Researcher: The target is a DUF3630 family protein: MSAEFRLVFINHTWYQQNAYDIANKILSLPTYIAKNNAYCLSGSPYWDNGKSRLFDVRLFLEDTQIFIEISAHPPRIEKDLAQLFTWIRSQTEIKILDDDGQISGW

The starting binder is a nanobody, numbered sequentially along its chain: QLQLVESGGGLVQAGGSLRLSCTASGSAARIGWFRQGPGKEREFVAYINVGDGETYYADSVKGRFTISRDNAKNTLYLQMNSLKSEDTAVYYCAAIDKYNDNFEDVWGKGTRVTVSS

Folding the sequences together gives this model.
């Protein structure tokens, strides 16, 4: 089971112009491990040669928002998400909403 | 797809040193070394997390092996000191491709290290 969040931008134009910078920031996170249709983060420092790869977070950069699935948030994940969200908030105003549309604690 | 080419393997006496190299043709999120000794399963040796530069080592090699990376050459190194007979193995460079869309690690062909007593 995962928790789902939407990071929404008050300034849609800023997001449209800066999505590539957000992607590069995600790629720089220590927990980043894969990209397919989503950017995937894992809080485990262990590398077991790919036999069992579990993602703790998936980030989907959509046209107008970032959709976020969080299956677990160990300390390394919490640190990286806080770093990402703090960096975005330093650039533009956002809200991070839970699946009920209410302001989350992120 | 990211490709990895190892070099530097050879025959060395116990207590000696050897440096392995791995040249990458692309970008990785993690890059490191695994090894497989005779009759054993492949085991983790060391890796660098490219995102923060942090290094991780198996307990069996801590203090003897040093992993490093030359970003300009896109080359990973493993400096192996104080080699023991149990370090005899085929050493594989391995990576998690930064843009991986198939969830499989990338592997080199391996380079053989033999430590003689």
């Amino acid at each position: 089971m995962s928790a789902e969040f939407r990071l929404v931008f008050i300034n849609h134009t800023w997001y449209q112009q800066n999505a590539y910078d957000i992607a590069n920031k995600i790629l720089s996170l220590p927990t980043y491990i894969a990209k397919n249709n989503a950017y995937c983060l894992s809080g485990s420092p262990y590398w077991d040669n790919g036999k069992s790869r579990l993602f703790d977070v998936r980030l989907f950069l959509e046209d107008t928002q970032i959709f976020i699935e969080i299956s677990a948030h160990p300390p390394r994940i919490e640190k990286d998400l806080a770093q990402l969200f703090t960096w975005i908030r330093s650039q533009t105003e956002i809200k991070i909403l839970d699946d009920d549309g209410q302001i989350s604690g992120w | 797809q990211l490709q990895l080419v190892e070099s530097g393997g050879g025959l060395v006496q116990a207590g000696g040193s050897l440096r392995l190299s791995c040249t990458a043709s692309g970008s990785a999120a993690r890059i490191g070394w695994f090894r497989q000794g005779p009759g054993k399963e492949r085991e983790f040796v060391a890796y660098i997390n490219v995102g923060d530069g942090e290094t991780y080592y198996a307990d069996s090699v801590k203090g003897r092996f040093t992993i490093s990376r030359d970003n300009a050459k896109n080359t990973l190194y493993l400096q192996m000191n104080s080699l023991k007979s149990e370090d005899t193995a085929v050493y594989y460079c391995a990576a998690i491709d930064k843009y991986n869309d198939n969830f499989e690690d990338v592997w080199g062909k391996g380079t053989r290290v033999t430590v003689s007593s």

Modeller: All structures and outcomes here are computed rather than measured, so they remain unverified predictions.

Researcher: What affinity change is expected from swapping the binder's isoleucine 96 to glutamine, lysine 98 to leucine and phenylalanine 103 to aspartate?

Modeller: A large decrease. In the starting binder, Ile96 rests against the target's Trp47 and Arg53, Lys98 against its Leu27, and Phe103 against its Asn36 and Phe55. The mutant cannot be placed reliably. Making two hydrophobic contact residues polar may be the cost, but the three swaps cannot be separated.

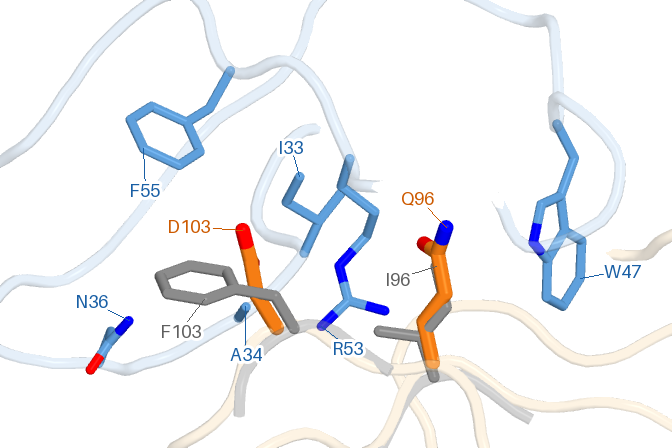
Phenylalanine 103 to aspartate and isoleucine 96 to glutamine, with old side chains gray, new ones orange, and target residues including Trp47 and Phe55 blue. These views use one predicted model apiece and draw its polar contacts as dashes; the text goes by what most predictions agree on, which may be fewer bonds.

Researcher: True or false: glycine 51 to arginine, isoleucine 96 to glutamine and phenylalanine 103 to aspartate together weaken predicted binding.

Modeller: True, greatly. The binder's Gly51 only grazes the target's Ser28, and the mutant has no dependable pose. Suspicion falls on the two swaps shared with the previous mutant, though a bulky arginine could add trouble.

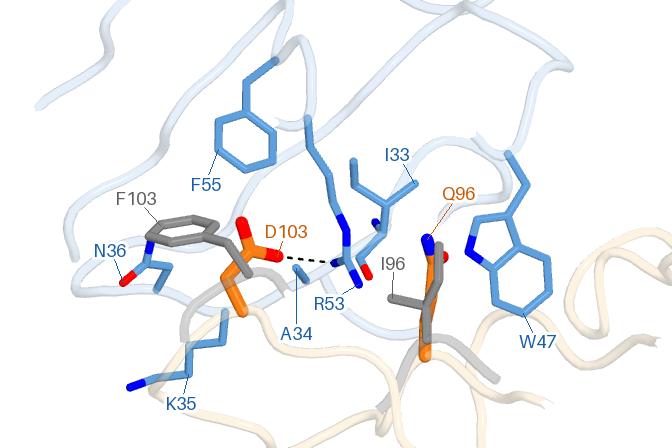
Phenylalanine 103 to aspartate and isoleucine 96 to glutamine, with target Asn36, Trp47, Arg53 and Phe55.

Researcher: Is arginine 30 to valine better, worse or the same as the incumbent, still the starting design?

Modeller: Far worse in the prediction. The binder's Arg30 lies against target Trp47 and hydrogen-bonds to the target backbone at Ser44 and Tyr46. Valine's short side chain cannot donate those bonds, which probably explains why no convincing complex emerges.

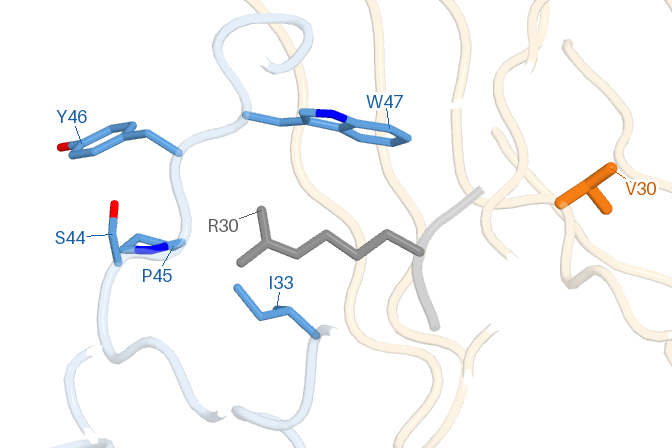
Arginine 30 to valine, overlaid on the earlier pose beside target Ser44, Tyr46 and Trp47.

Researcher: How is affinity expected to change with aspartate 52 to glutamate, asparagine 100 to aspartate and phenylalanine 103 to methionine?

Modeller: It falls sharply. In the incumbent, Asp52 meets target Pro30, Asn100 pairs backbone to backbone with target Lys35, and Phe103 sits against target Asn36 and Phe55. The swaps look mild, yet the mutant's placement is uncertain, and the contacts do not single out a cause.

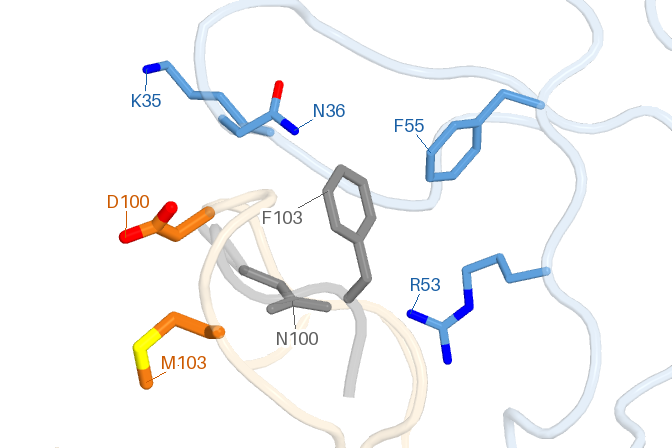
Phenylalanine 103 to methionine and asparagine 100 to aspartate, overlaid on the earlier pose near target Lys35, Asn36 and Phe55.

Researcher: True or false: combining alanine 29 to aspartate, glycine 32 to tyrosine and glycine 51 to histidine weakens modelled binding.

Modeller: True, it becomes weaker. Originally the binder's Ala29 contacts target Tyr32, while its Gly32 and Gly51 skim target Trp47 and Ser28. None of the replacements holds a steady contact. The binder shifts, perhaps to fit the added bulk: its Arg30 loses target Trp47 and the bond to Tyr46, and its Tyr47 loses a hydrogen bond to the target's Pro45 backbone.

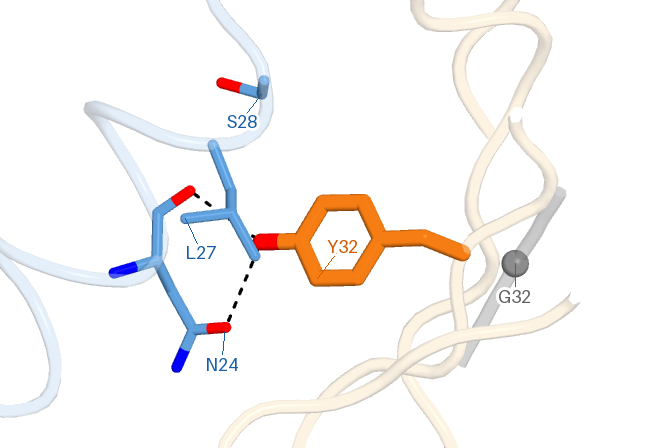
Glycine 32 to tyrosine, with the old binder overlaid on the new pose near target Asn24, Leu27 and Ser28.

Researcher: How does arginine 30 to methionine compare with the incumbent?

Modeller: It is predicted to be much worse, with no trustworthy pose. Methionine is long and flexible, but like valine it cannot replace arginine's hydrogen bonds to target Ser44 and Tyr46. Together, these mutants suggest that the polar tip matters and hydrophobic contact alone is insufficient.

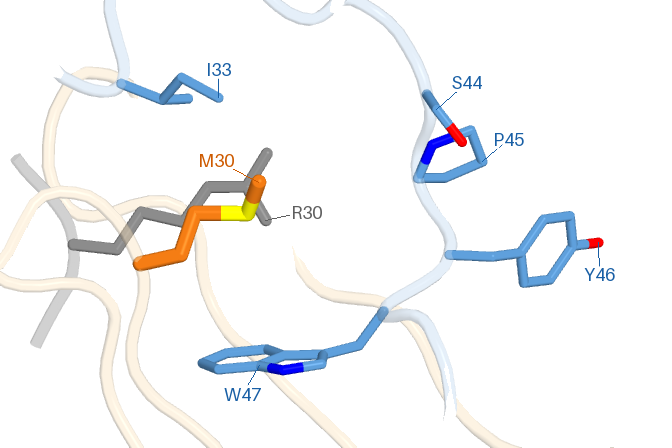
Arginine 30 to methionine, with target Ser44, Tyr46 and Trp47.

Researcher: What is the expected affinity change for asparagine 49 to aspartate, isoleucine 96 to arginine and lysine 98 to leucine?

Modeller: A steep drop, and the mutant's position is unresolved. The binder's Asn49 hydrogen-bonds to the target's Pro30 backbone, and aspartate lacks its donor group. An arginine at binder position 96 would also bring positive charge near target Arg53. Either could hurt, but neither is isolated.

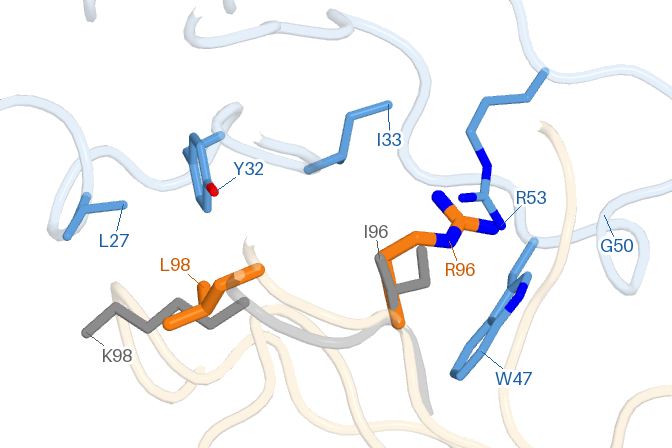
Isoleucine 96 to arginine and lysine 98 to leucine, overlaid on the earlier pose near target Leu27, Tyr32, Trp47 and Arg53.

Researcher: True or false: glycine 51 to alanine weakens predicted binding.

Modeller: False, it strengthens it, and this mutant becomes the incumbent. Where glycine brushes only the target's Ser28, alanine lightly touches its Leu29 and Pro30 too. A methyl group may fill a small gap or steady the binder's loop.

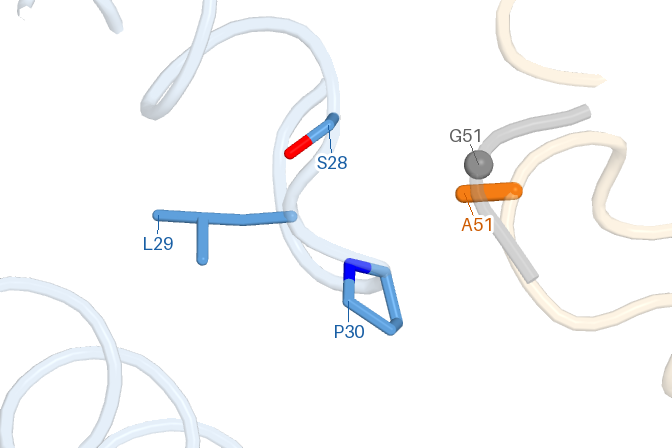
Glycine 51 to alanine, with target Ser28, Leu29 and Pro30.

Researcher: Is asparagine 102 to aspartate better, worse or the same?

Modeller: About the same in the prediction, so it is not kept. Neither residue makes a lasting target contact, which may be why the charge is tolerated. The binder's Phe103 gains a backbone hydrogen bond to target Arg53 without evident benefit.

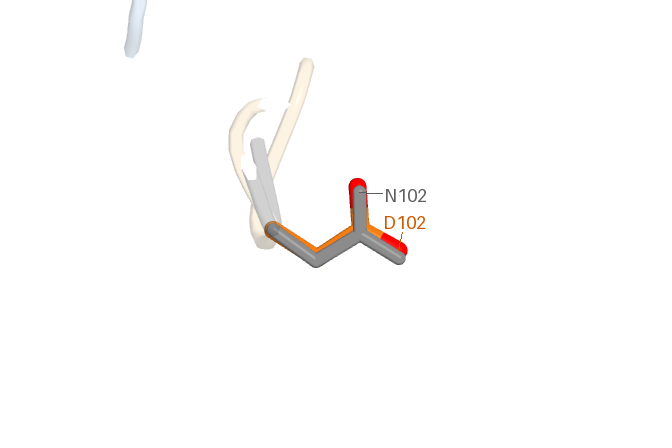
Asparagine 102 to aspartate, with no target residue close enough to draw.

Researcher: What should happen to affinity with lysine 98 to leucine alone?

Modeller: A predicted increase, and the swap joins Ala51 in the incumbent. The backbone hydrogen bond to target Tyr32 survives, while the side chain moves from target Leu27 to lie against Tyr32. An uncharged, hydrophobic residue plausibly suits that aromatic neighbour. The earlier losses involving this swap therefore probably come from its companions.

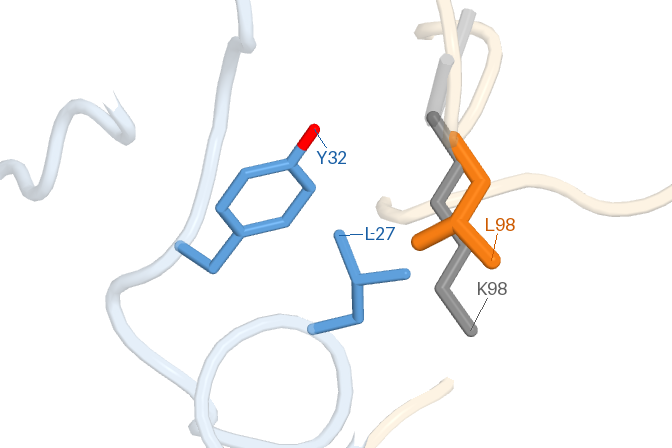
Lysine 98 to leucine, with target Leu27 and Tyr32.

Researcher: True or false: phenylalanine 103 to isoleucine weakens computed binding.

Modeller: True, by a wide margin. The incumbent's ring spans target Ala34, Asn36 and Phe55, whereas the mutant has no reliable arrangement. Hydrophobicity alone seems inadequate here, and isoleucine's branching next to the backbone may fit the loop poorly.

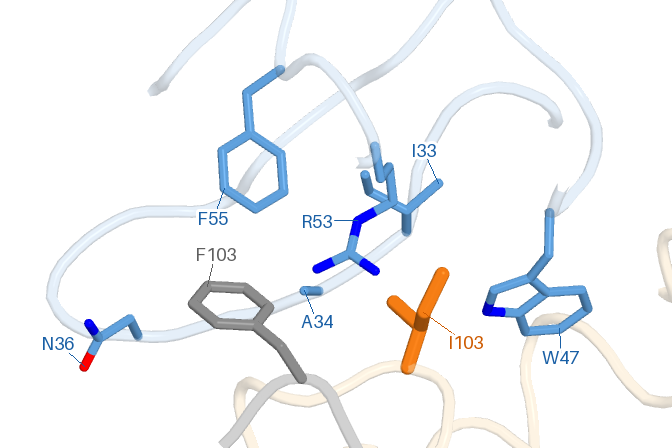
Phenylalanine 103 to isoleucine, with target Ala34, Asn36 and Phe55.

Researcher: Does alanine 28 to serine come out better, worse or level with the incumbent?

Modeller: Far worse, as modelled. The binder's Ala28 has no stable contact with the target, yet adding a hydroxyl leaves the whole pose in doubt. The contacts do not explain this.

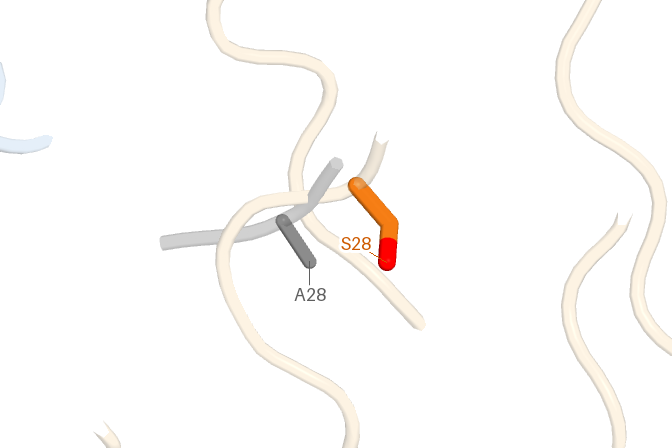
Alanine 28 to serine, overlaid on the earlier pose with no target residue near enough to show.

Researcher: What affinity change is expected from isoleucine 96 to phenylalanine, asparagine 100 to isoleucine and aspartate 105 to phenylalanine?

Modeller: A large decrease. Binder position 96 trades target Trp47 and Arg53 for Ala34, and position 100 stays in only faint contact. The binder's Phe105 touches target Trp47 and Gly50 but loses aspartate's hydrogen bonds to both, along with the salt bridge to Arg53. Extra hydrophobic bulk seems a poor substitute for that network, though the blame cannot be divided.

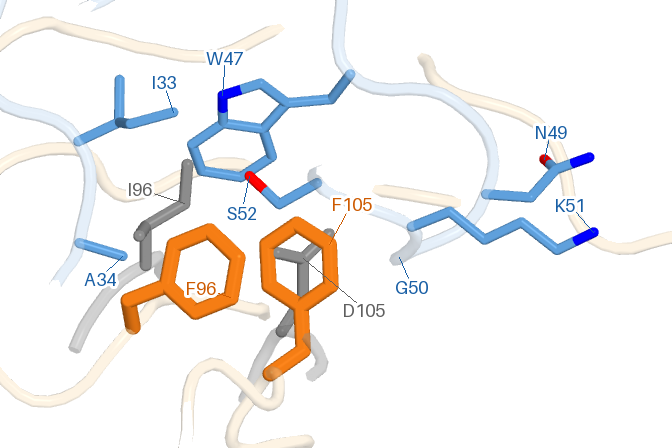
Aspartate 105 to phenylalanine and isoleucine 96 to phenylalanine, with target Ala34, Trp47 and Gly50.

Researcher: True or false: alanine 29 to valine weakens predicted binding.

Modeller: False; it barely shifts, and the incumbent stays. Valine turns a glancing touch on target Tyr32 into fuller packing, but that alone brings no clear gain.

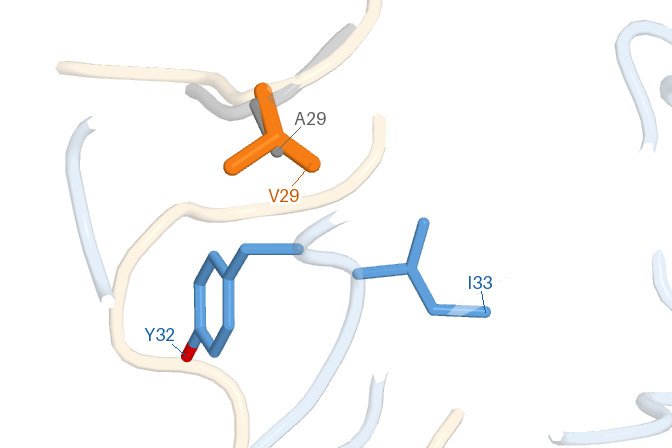
Alanine 29 to valine, with target Tyr32 and Ile33.

Researcher: Is alanine 29 to valine with isoleucine 31 to methionine and phenylalanine 103 to asparagine better, worse or the same?

Modeller: Better in the prediction, and all three are carried forward. The binder's Val29 reaches target Tyr32 and Ile33, while its Met31, like isoleucine, only grazes target Trp47. Its Asn103 gives up the ring's packing and makes a backbone hydrogen bond to target Arg53.

Target Ile33 also gains packing from binder Arg30 and Ile96, and a hydrogen bond to its backbone from binder Asn100. Arg30 no longer sits near the like charge of target Arg76, although binder Tyr99 loses target Leu27. Since valine alone changes little, the gain probably needs one or both of the other swaps, perhaps through resettling around Ile33. An aromatic ring at 103 is evidently dispensable in this combination.

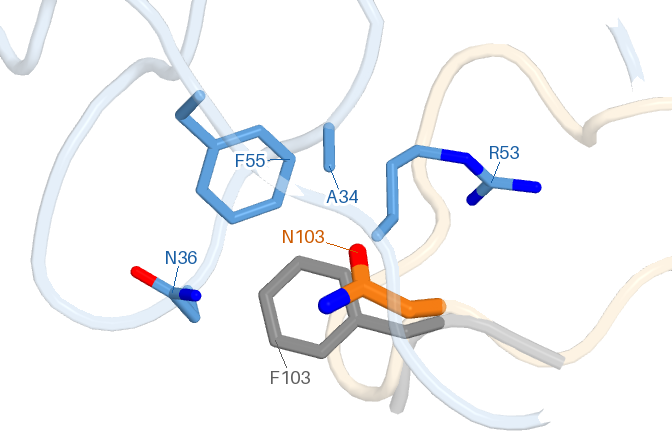
Phenylalanine 103 to asparagine, with target Ala34, Asn36, Arg53 and Phe55.

Researcher: What is the expected effect of alanine 95 to valine on affinity?

Modeller: A large loss. The binder's Ala95 scarcely meets target Trp47, and the mutant cannot be positioned with confidence. Its neighbours Ala94 and Ile96 help seat that tryptophan, so a larger side chain might disturb them indirectly.

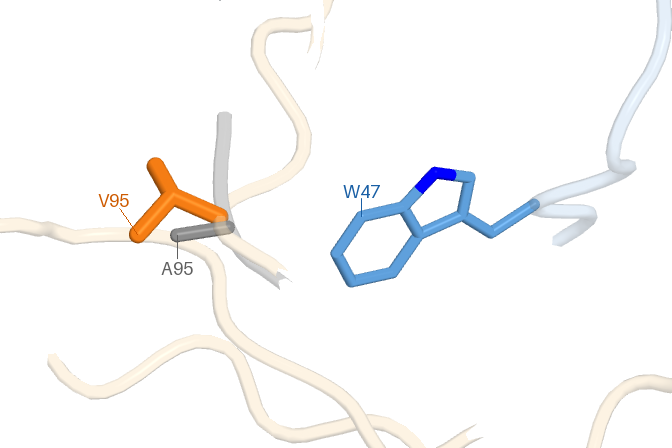
Alanine 95 to valine, overlaid on the earlier pose beside target Trp47.

Researcher: True or false: alanine 51 to phenylalanine weakens modelled binding.

Modeller: True, severely. The incumbent's alanine now nestles against target Pro30, whereas phenylalanine lies on target Ser28. Some contacts appear elsewhere, but binder Val29 and Arg30 both lose target Ile33, and Arg30 loses its bond to target Ser44. A space that suits a methyl group is probably too small for a ring.

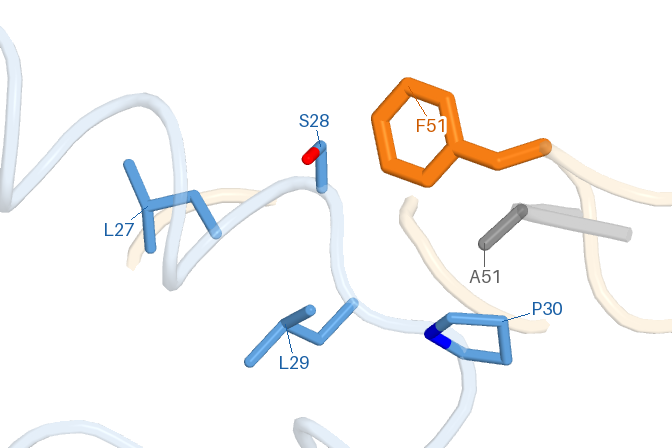
Alanine 51 to phenylalanine, with target Ser28, Leu29 and Pro30.

Researcher: Where does aspartate 105 to glycine stand against the incumbent?

Modeller: It is predicted to be worse. Glycine forfeits the packing and hydrogen bond with target Trp47 and the salt bridge with target Arg53. The binder's Arg30 also switches its hydrogen bonds from the target backbone at Ser44 and Tyr46 to Pro30 and Tyr32, suggesting that aspartate helps align the wider interface.

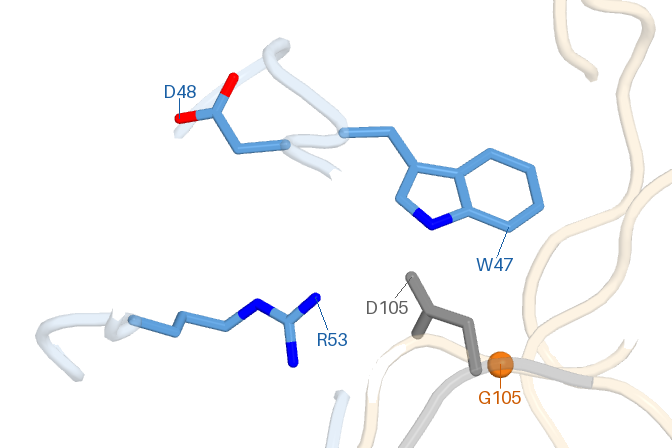
Aspartate 105 to glycine, with target Trp47, Asp48 and Arg53.

Researcher: How is affinity expected to change with glycine 32 to tyrosine, tyrosine 47 to phenylalanine and tyrosine 56 to glutamate?

Modeller: It drops heavily, with no credible pose. The binder's Tyr47 and Tyr56 both lean on target Pro45, and Tyr47 hydrogen-bonds to its backbone. The swaps remove a hydroxyl, replace a ring with a charge and add bulk near target Trp47. Any of these could contribute.

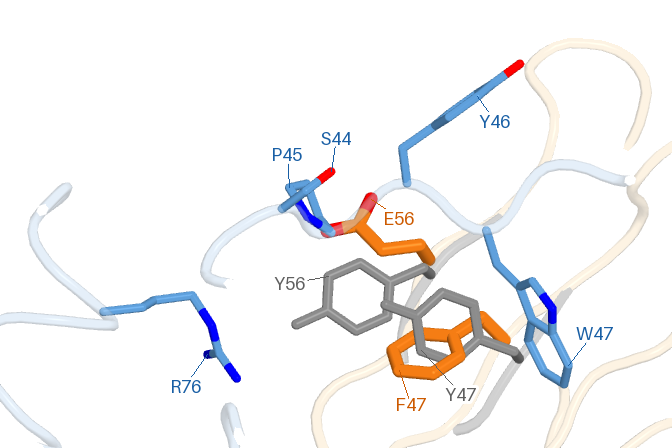
Tyrosine 47 to phenylalanine and tyrosine 56 to glutamate, overlaid on the earlier pose near target Pro45, Trp47 and Arg76.

Researcher: Which design is best overall?

Modeller: The one carrying alanine 29 to valine, isoleucine 31 to methionine, glycine 51 to alanine, lysine 98 to leucine and phenylalanine 103 to asparagine. It has a confidently modelled interface and is predicted to bind far better than the start: QLQLVESGGGLVQAGGSLRLSCTASGSAVRMGWFRQGPGKEREFVAYINVADGETYYADSVKGRFTISRDNAKNTLYLQMNSLKSEDTAVYYCAAIDLYNDNNEDVWGKGTRVTVSS

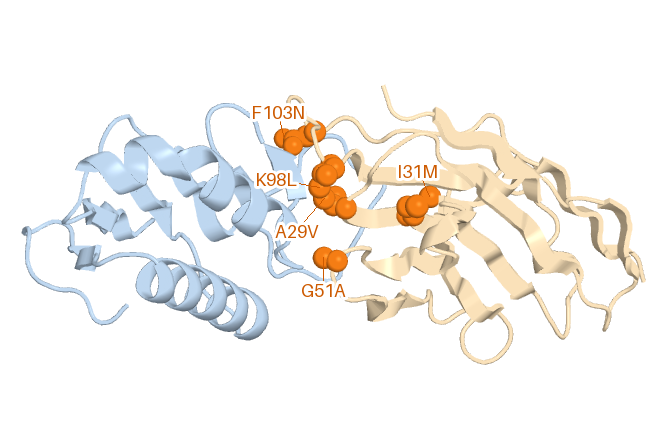
The whole final complex, with the target pale blue, the binder pale orange and side chains that differ from the start as orange spheres.

Researcher: What does this target want from a binder?

Modeller: The predictions favor surrounding target Trp47 with the binder's Phe34, Tyr47, Ala94 and Ile96, supported by two charged binder residues. Arg30 donates hydrogen bonds to the target backbone at Ser44 and Tyr46, and Asp105 engages target Trp47 and Arg53. Nearby, the best design keeps its Tyr47 and Tyr56 on target Pro45 and its Asn49 bonded to target Pro30, although those positions change only in combinations.

They also favor modest hydrophobic additions: alanine at 51 against target Pro30, and leucine at 98 against target Leu27 and Tyr32. The binder's Val29, Met31 and Asn103 are supported as a set that brings more contact with target Ile33.

They argue against removing the polar groups at binder positions 30 and 105, or introducing a large ring at 51, valine at 95, isoleucine at 103 or, for unclear reasons, serine at 28. Every mutant replacing Ile96 also fares badly, always alongside other swaps, so keeping it is the cautious choice.